The target is an archaeal toxin of the HicA family, part of a type II toxin-antitoxin system.

Target sequence: MKLPQVSSHTLIKKFKRIGYQDAPFQGKGSHVALFKDADGTKLLVIIPKRDPIPIGTLMSIMKQARMERDEFYLFLTS

The binding site lies mainly on its C-terminal helical region and neighbouring loops. The binder is an antibody Fv, numbered sequentially along each chain.

Starting design: VH: QVQLVQSGAEVKKPGASVKVSCKAFGYTFGADYFHWVRQAPGQGLEWVGWIDFFKGETNYAQKFQGRVTMTRDTSISTAYMELSRLRSDDTAVYYCARAFGNVRTLLIWGQGTMVTVSS VL: DIQMTQSPSSVSASVGDRVTIACRASESIEQPLNWYQQRPGKAPQLLIYAAKILRSGVPSRFSGSGSGTDFTLTINSLQPEDFATYYCQQGYSEPVTFGGGTKLEIK

At this site, the target's acidic Asp70 and Glu71 sit beside Tyr73, Leu74 and Phe75. All structures and binding effects described here, however plausible, are computed rather than measured.

The first trial combines heavy G30W in CDR-H1, heavy F100I in CDR-H3 and light Y49L in the framework. Gly30 grazes target Ile18 and Lys36, Phe100 rests against target Glu71, Leu74 and Phe75, and Tyr49 hydrogen-bonds to target Asp70 while covering Tyr73 and Leu74. The variant greatly underperforms the starting design in silico and yields no reliable binding geometry. Removing two interface rings is a plausible cause, although the added tryptophan may contribute.

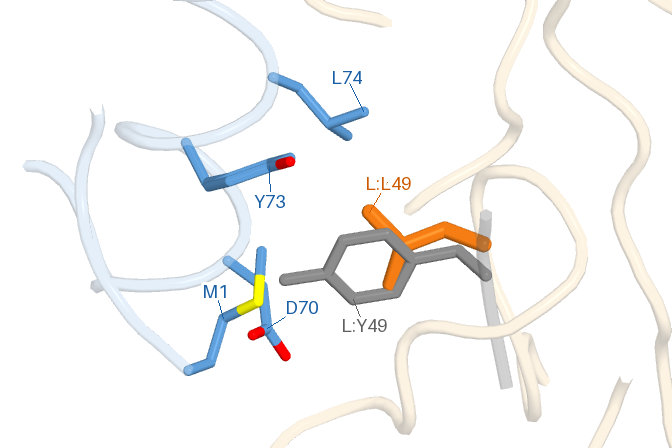
Light Y49L is shown with the old side chain gray, the new one orange, and target Met1, Asp70, Tyr73 and Leu74 blue. The close-ups each come from a single predicted structure, whose polar contacts are dashed; the text counts only contacts that most of the models share.

The second trial makes heavy T28N, heavy F53P and light R55K. Thr28 in CDR-H1 brushes target Lys36, Ala38 and Glu71, Phe53 in CDR-H2 has no stable contact, and Arg55 in CDR-L2 just reaches target Asp70. The set is predicted to impair binding. The modelled complex is too uncertain to implicate any one mutation.

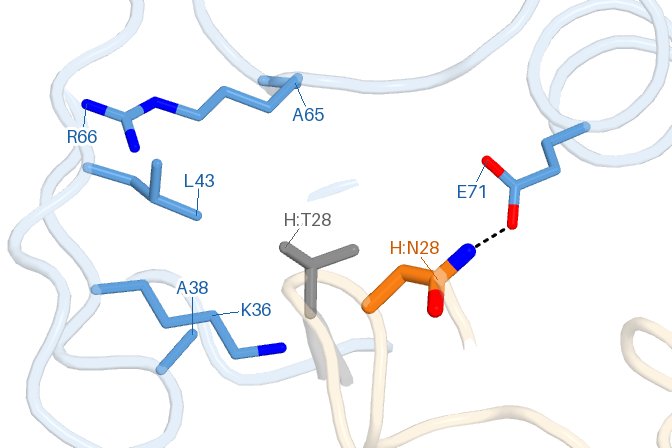
Heavy T28N is shown with target residues including Lys36, Ala38 and Glu71.

The third trial, light I53F, changes a CDR-L2 residue lying against target Met1 and Tyr73. It is far inferior by the score. No dependable pose emerges, but the position may lack room for a rigid aromatic ring.

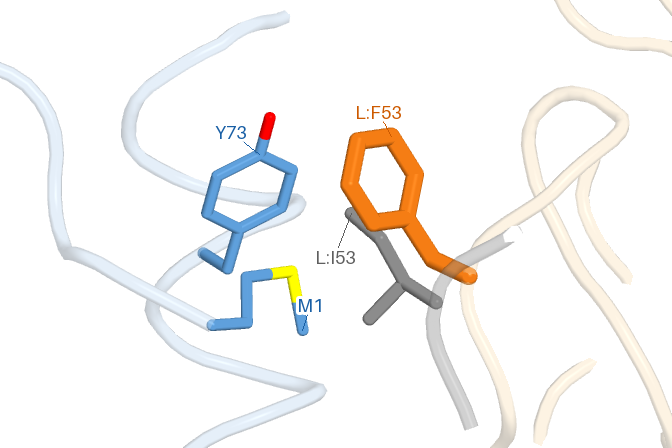
Light I53F is shown beside target Met1 and Tyr73.

The fourth trial, light K52S, alters the adjacent residue, which has no lasting target contact. Predicted binding is essentially unchanged, and the mutation is not kept. Serine also stays clear of the target, which probably explains the tolerance.

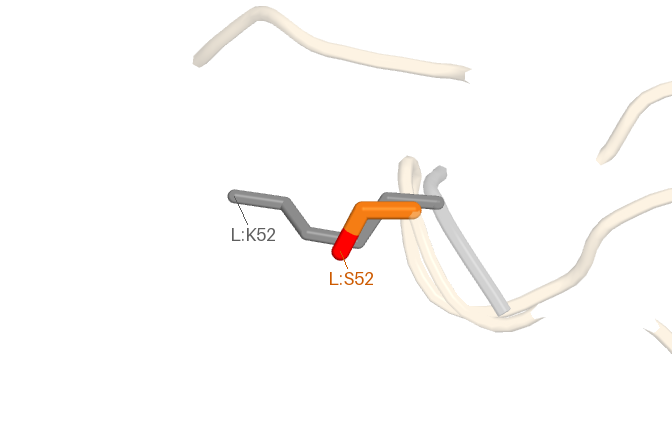
Light K52S is shown with no target residue close enough to draw.

The fifth trial joins heavy T28E and L107I with light I53F. Thr28 and Ile53 have the contacts described above, while Leu107 in CDR-H3 leans on target Glu71 and Leu74. The combination is predicted to impair binding severely, and its placement is uncertain. Since I53F alone does similar damage, little can be inferred about the heavy mutations.

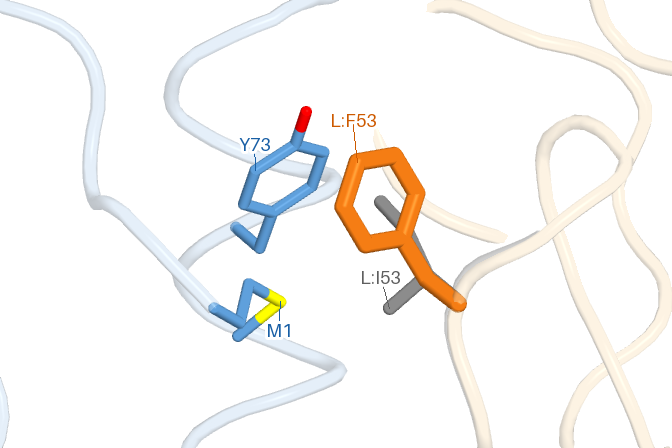
Light I53F is shown near target Met1 and Tyr73, with the variant laid onto the earlier design's pose.

The sixth trial introduces heavy Y27V and A31L in CDR-H1, together with light R55K. The old residues make only glancing contacts: Tyr27 with target Ala38, Ala31 with target Arg17 and Ile18, and Arg55 with target Asp70. This variant outperforms the starting design in silico and becomes the running best. Neither Val27 nor Leu31 touches the target consistently in this model, and Lys55 still only grazes target Asp70, so the contacts do not explain the gain.

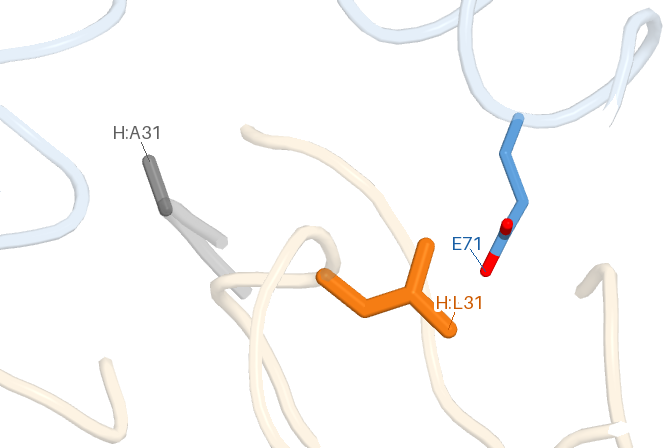
Heavy A31L is shown with target Glu71, with the old binder laid onto the new pose.

The seventh trial, heavy F100P, replaces a ring that now rests on target Glu71 and Leu74. It roughly matches the running best by the score and is not retained. Proline keeps the Leu74 contact, while heavy Phe29 gains packing against target Thr41 and Arg66, and the heavy Gly30 backbone hydrogen-bonds to target Glu71. These additions may offset the lost aromatic surface.

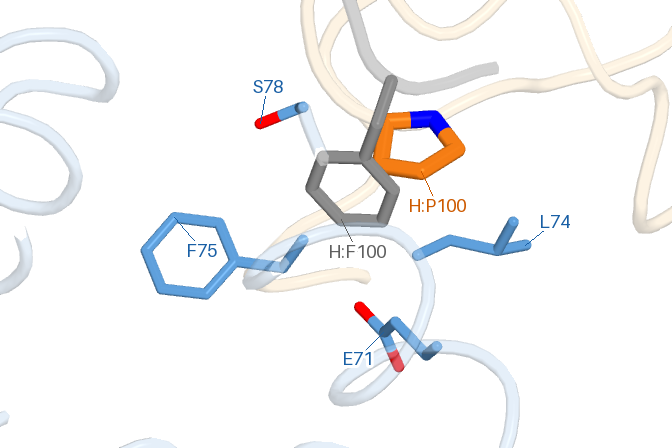
Heavy F100P is shown with target Glu71, Leu74, Phe75 and Ser78.

The eighth trial, heavy L107N, puts an amide in place of the leucine lying against target Glu71 and Leu74. It underperforms by a wide margin in silico, leaving no trustworthy pose. Asparagine is similar in size but polar, which suggests that this position needs a nonpolar surface to cover target Leu74.

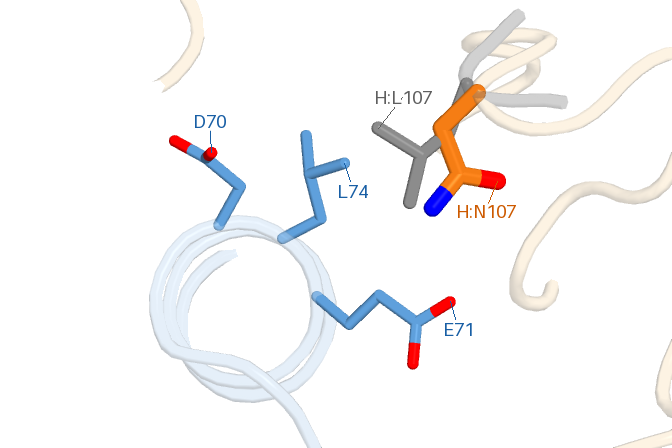
Heavy L107N is shown with target Asp70, Glu71 and Leu74.

The ninth trial, heavy F100Y, adds a hydroxyl to the ring contacting target Glu71 and Leu74. This is predicted to impair binding sharply. Tyrosine retains only a marginal contact with Leu74. Given that the smaller proline is tolerated, the likely problem is fitting a longer, polar-tipped side chain into a largely hydrophobic space.

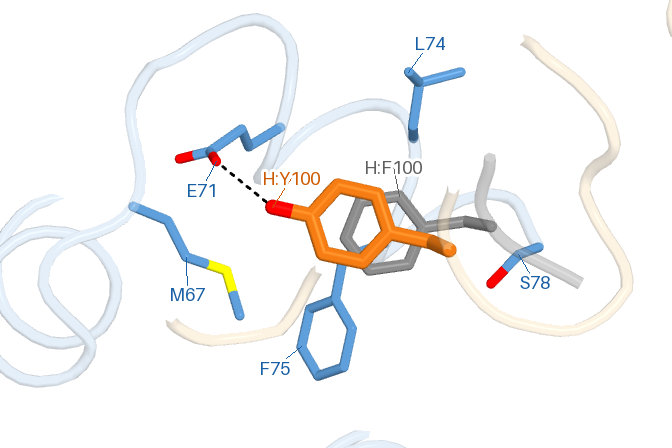
Heavy F100Y is shown with target Met67, Glu71, Leu74, Phe75 and Ser78.

The tenth trial, heavy I108N, changes a CDR-H3 residue that just reaches target Glu71. The variant is superior by the score and is carried forward. Asn108 makes no persistent target contact, so the benefit may be indirect, perhaps through loop conformation or better solvation.

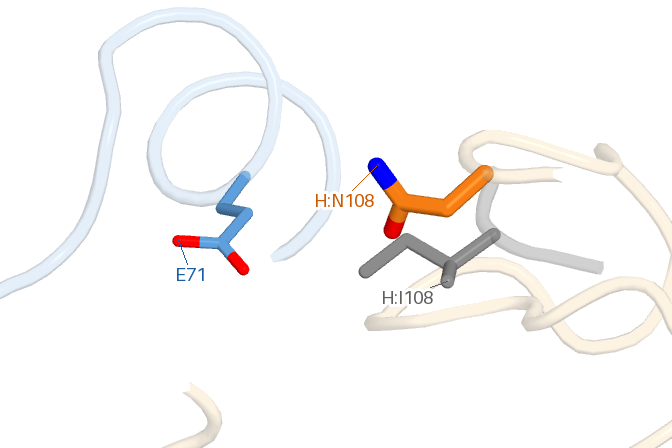
Heavy I108N is shown with target Glu71.

The eleventh trial, heavy T105I, replaces a CDR-H3 threonine that sits against target Leu74. It is predicted to improve binding and joins the running best. Ile105 only skims Leu74, however, and heavy Leu107 loses its packing against target Glu71. The contacts therefore do not account for the result, although isoleucine keeps threonine's β-branching and may better suit the nonpolar surroundings.

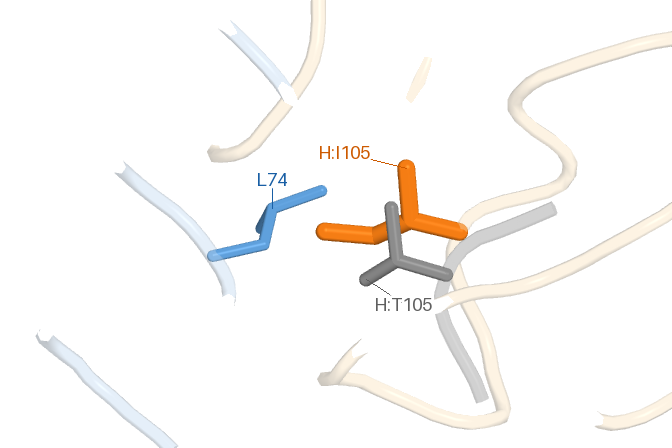
Heavy T105I is shown with target Leu74.

The twelfth trial combines heavy G30Q and G101N with light Y49H. Gly30 brushes target Ile18, Gly101 in CDR-H3 brushes target Leu74 and Ser78, and Tyr49 engages target Asp70, Tyr73 and Leu74. By the score, the variant is far inferior to the running best. Gln30 grazes target Arg17 to Gly19, and Asn101 hydrogen-bonds to target Ser78 and the Leu74 backbone. The heavy N-terminus also reaches target Glu68, and light Lys55 forms a salt bridge with target Asp70. Yet His49 keeps only target Tyr73, and heavy Phe100 loses a contact with target Phe75. These losses may outweigh the new polar bonds, though no mutation is isolated.

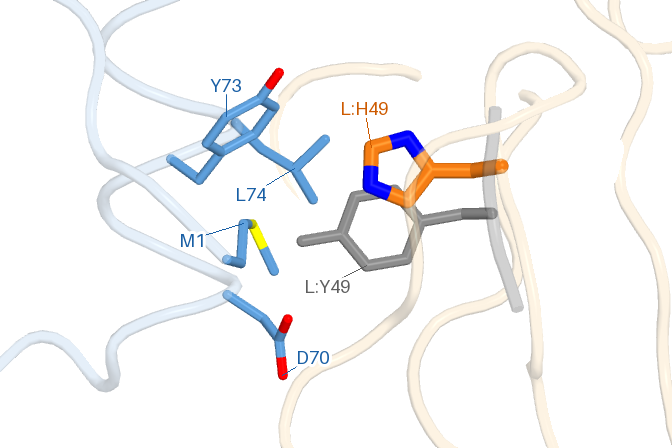
Light Y49H is shown with target Met1, Asp70, Tyr73 and Leu74.

The thirteenth trial, light Y49N, changes only the tyrosine that bonds to target Asp70 and covers Tyr73 and Leu74. It underperforms in silico. Asn49 scarcely reaches target Met1 and Tyr73. Light Lys55 now meets target Met1 and pairs with Asp70, and the heavy Val2 backbone bonds to target Glu68, but these contacts apparently cannot replace tyrosine's combined ring and hydroxyl.

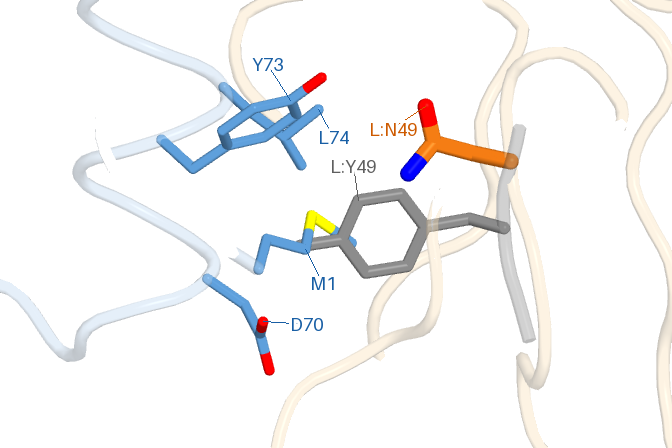
Light Y49N is shown with target Met1, Asp70, Tyr73 and Leu74.

The fourteenth trial makes heavy G30Y, heavy I105L and, in CDR-L2, light L54F. The old residues lightly touch target Ile18, Leu74 and Asp70, respectively. Together the mutations are predicted to impair binding greatly. Tyr30 settles against target Ile18 and Gly19, and Leu105 against target Leu74, while Phe54 remains peripheral. The added packing does not explain the loss. Every variant replacing heavy Gly30 fares badly, hinting that the loop needs glycine's flexibility, but each carries other mutations.

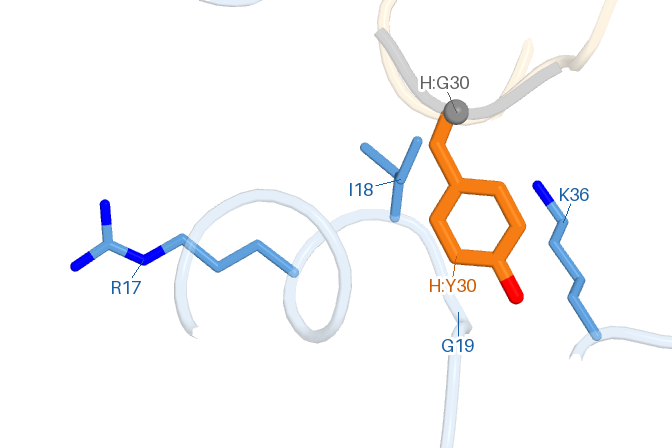
Heavy G30Y is shown with target Arg17, Ile18, Gly19 and Lys36.

The fifteenth trial, heavy G101A, adds a methyl group where glycine grazes target Leu74 and Ser78. It performs comparably in silico and is not kept. Ala101 rests on target Leu74 and the heavy Val2 backbone bonds to target Glu68, evidently with little net effect.

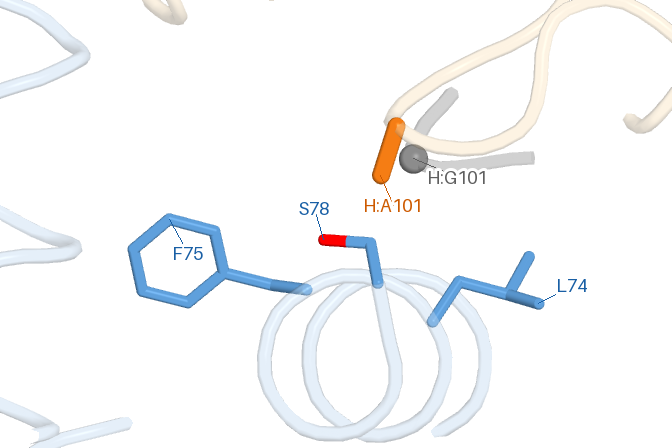
Heavy G101A is shown with target Leu74, Phe75 and Ser78.

The overall best is the design from the eleventh trial, carrying heavy Y27V, A31L, T105I and I108N with light R55K. It is far superior to the starting design by the score, and its interface is predicted with confidence.

Final design: VH: QVQLVQSGAEVKKPGASVKVSCKAFGVTFGLDYFHWVRQAPGQGLEWVGWIDFFKGETNYAQKFQGRVTMTRDTSISTAYMELSRLRSDDTAVYYCARAFGNVRILLNWGQGTMVTVSS VL: DIQMTQSPSSVSASVGDRVTIACRASESIEQPLNWYQQRPGKAPQLLIYAAKILKSGVPSRFSGSGSGTDFTLTINSLQPEDFATYYCQQGYSEPVTFGGGTKLEIK

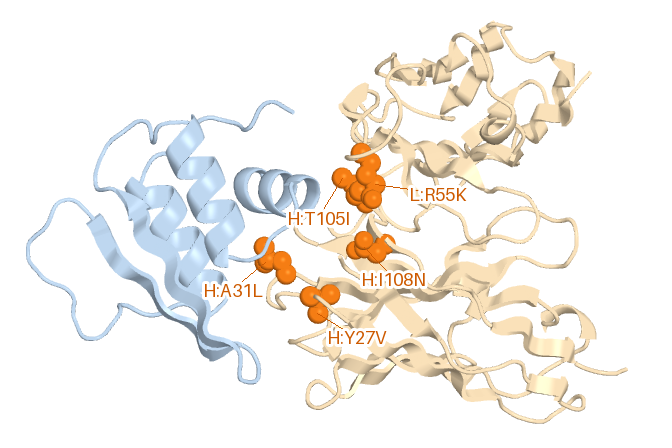
The final complex is shown with the target pale blue, the binder pale orange, and side chains that differ from the start as orange spheres.

The predictions favor a binder that satisfies the target's two central acids while covering the hydrophobic surface beside them. Heavy Arg98 forms a salt bridge with target Glu71, and light Ser56 and Tyr49 hydrogen-bond to target Asp70, although only Tyr49 is varied here. Light Tyr49 and Ile53 cover target Tyr73, light Tyr49 and heavy Leu107 cover target Leu74, and heavy Phe100 lies against target Met67, Glu71 and Phe75. At the rim, heavy Thr28 meets target Leu43 and Arg66, the heavy Phe29 backbone bonds to target Lys36, and heavy Leu31 reaches target Ile18 in the final model.

The favored side chains are thus tyrosine at light 49, an aliphatic residue at light 53, nonpolar residues at heavy 100 and 107, isoleucine at heavy 105 and asparagine at heavy 108. The predictions disfavor phenylalanine at light 53, tyrosine at heavy 100, asparagine at heavy 107 and, less certainly, large residues at heavy 30. They also argue against trading the contacts of light Tyr49 for extra polar bonds elsewhere.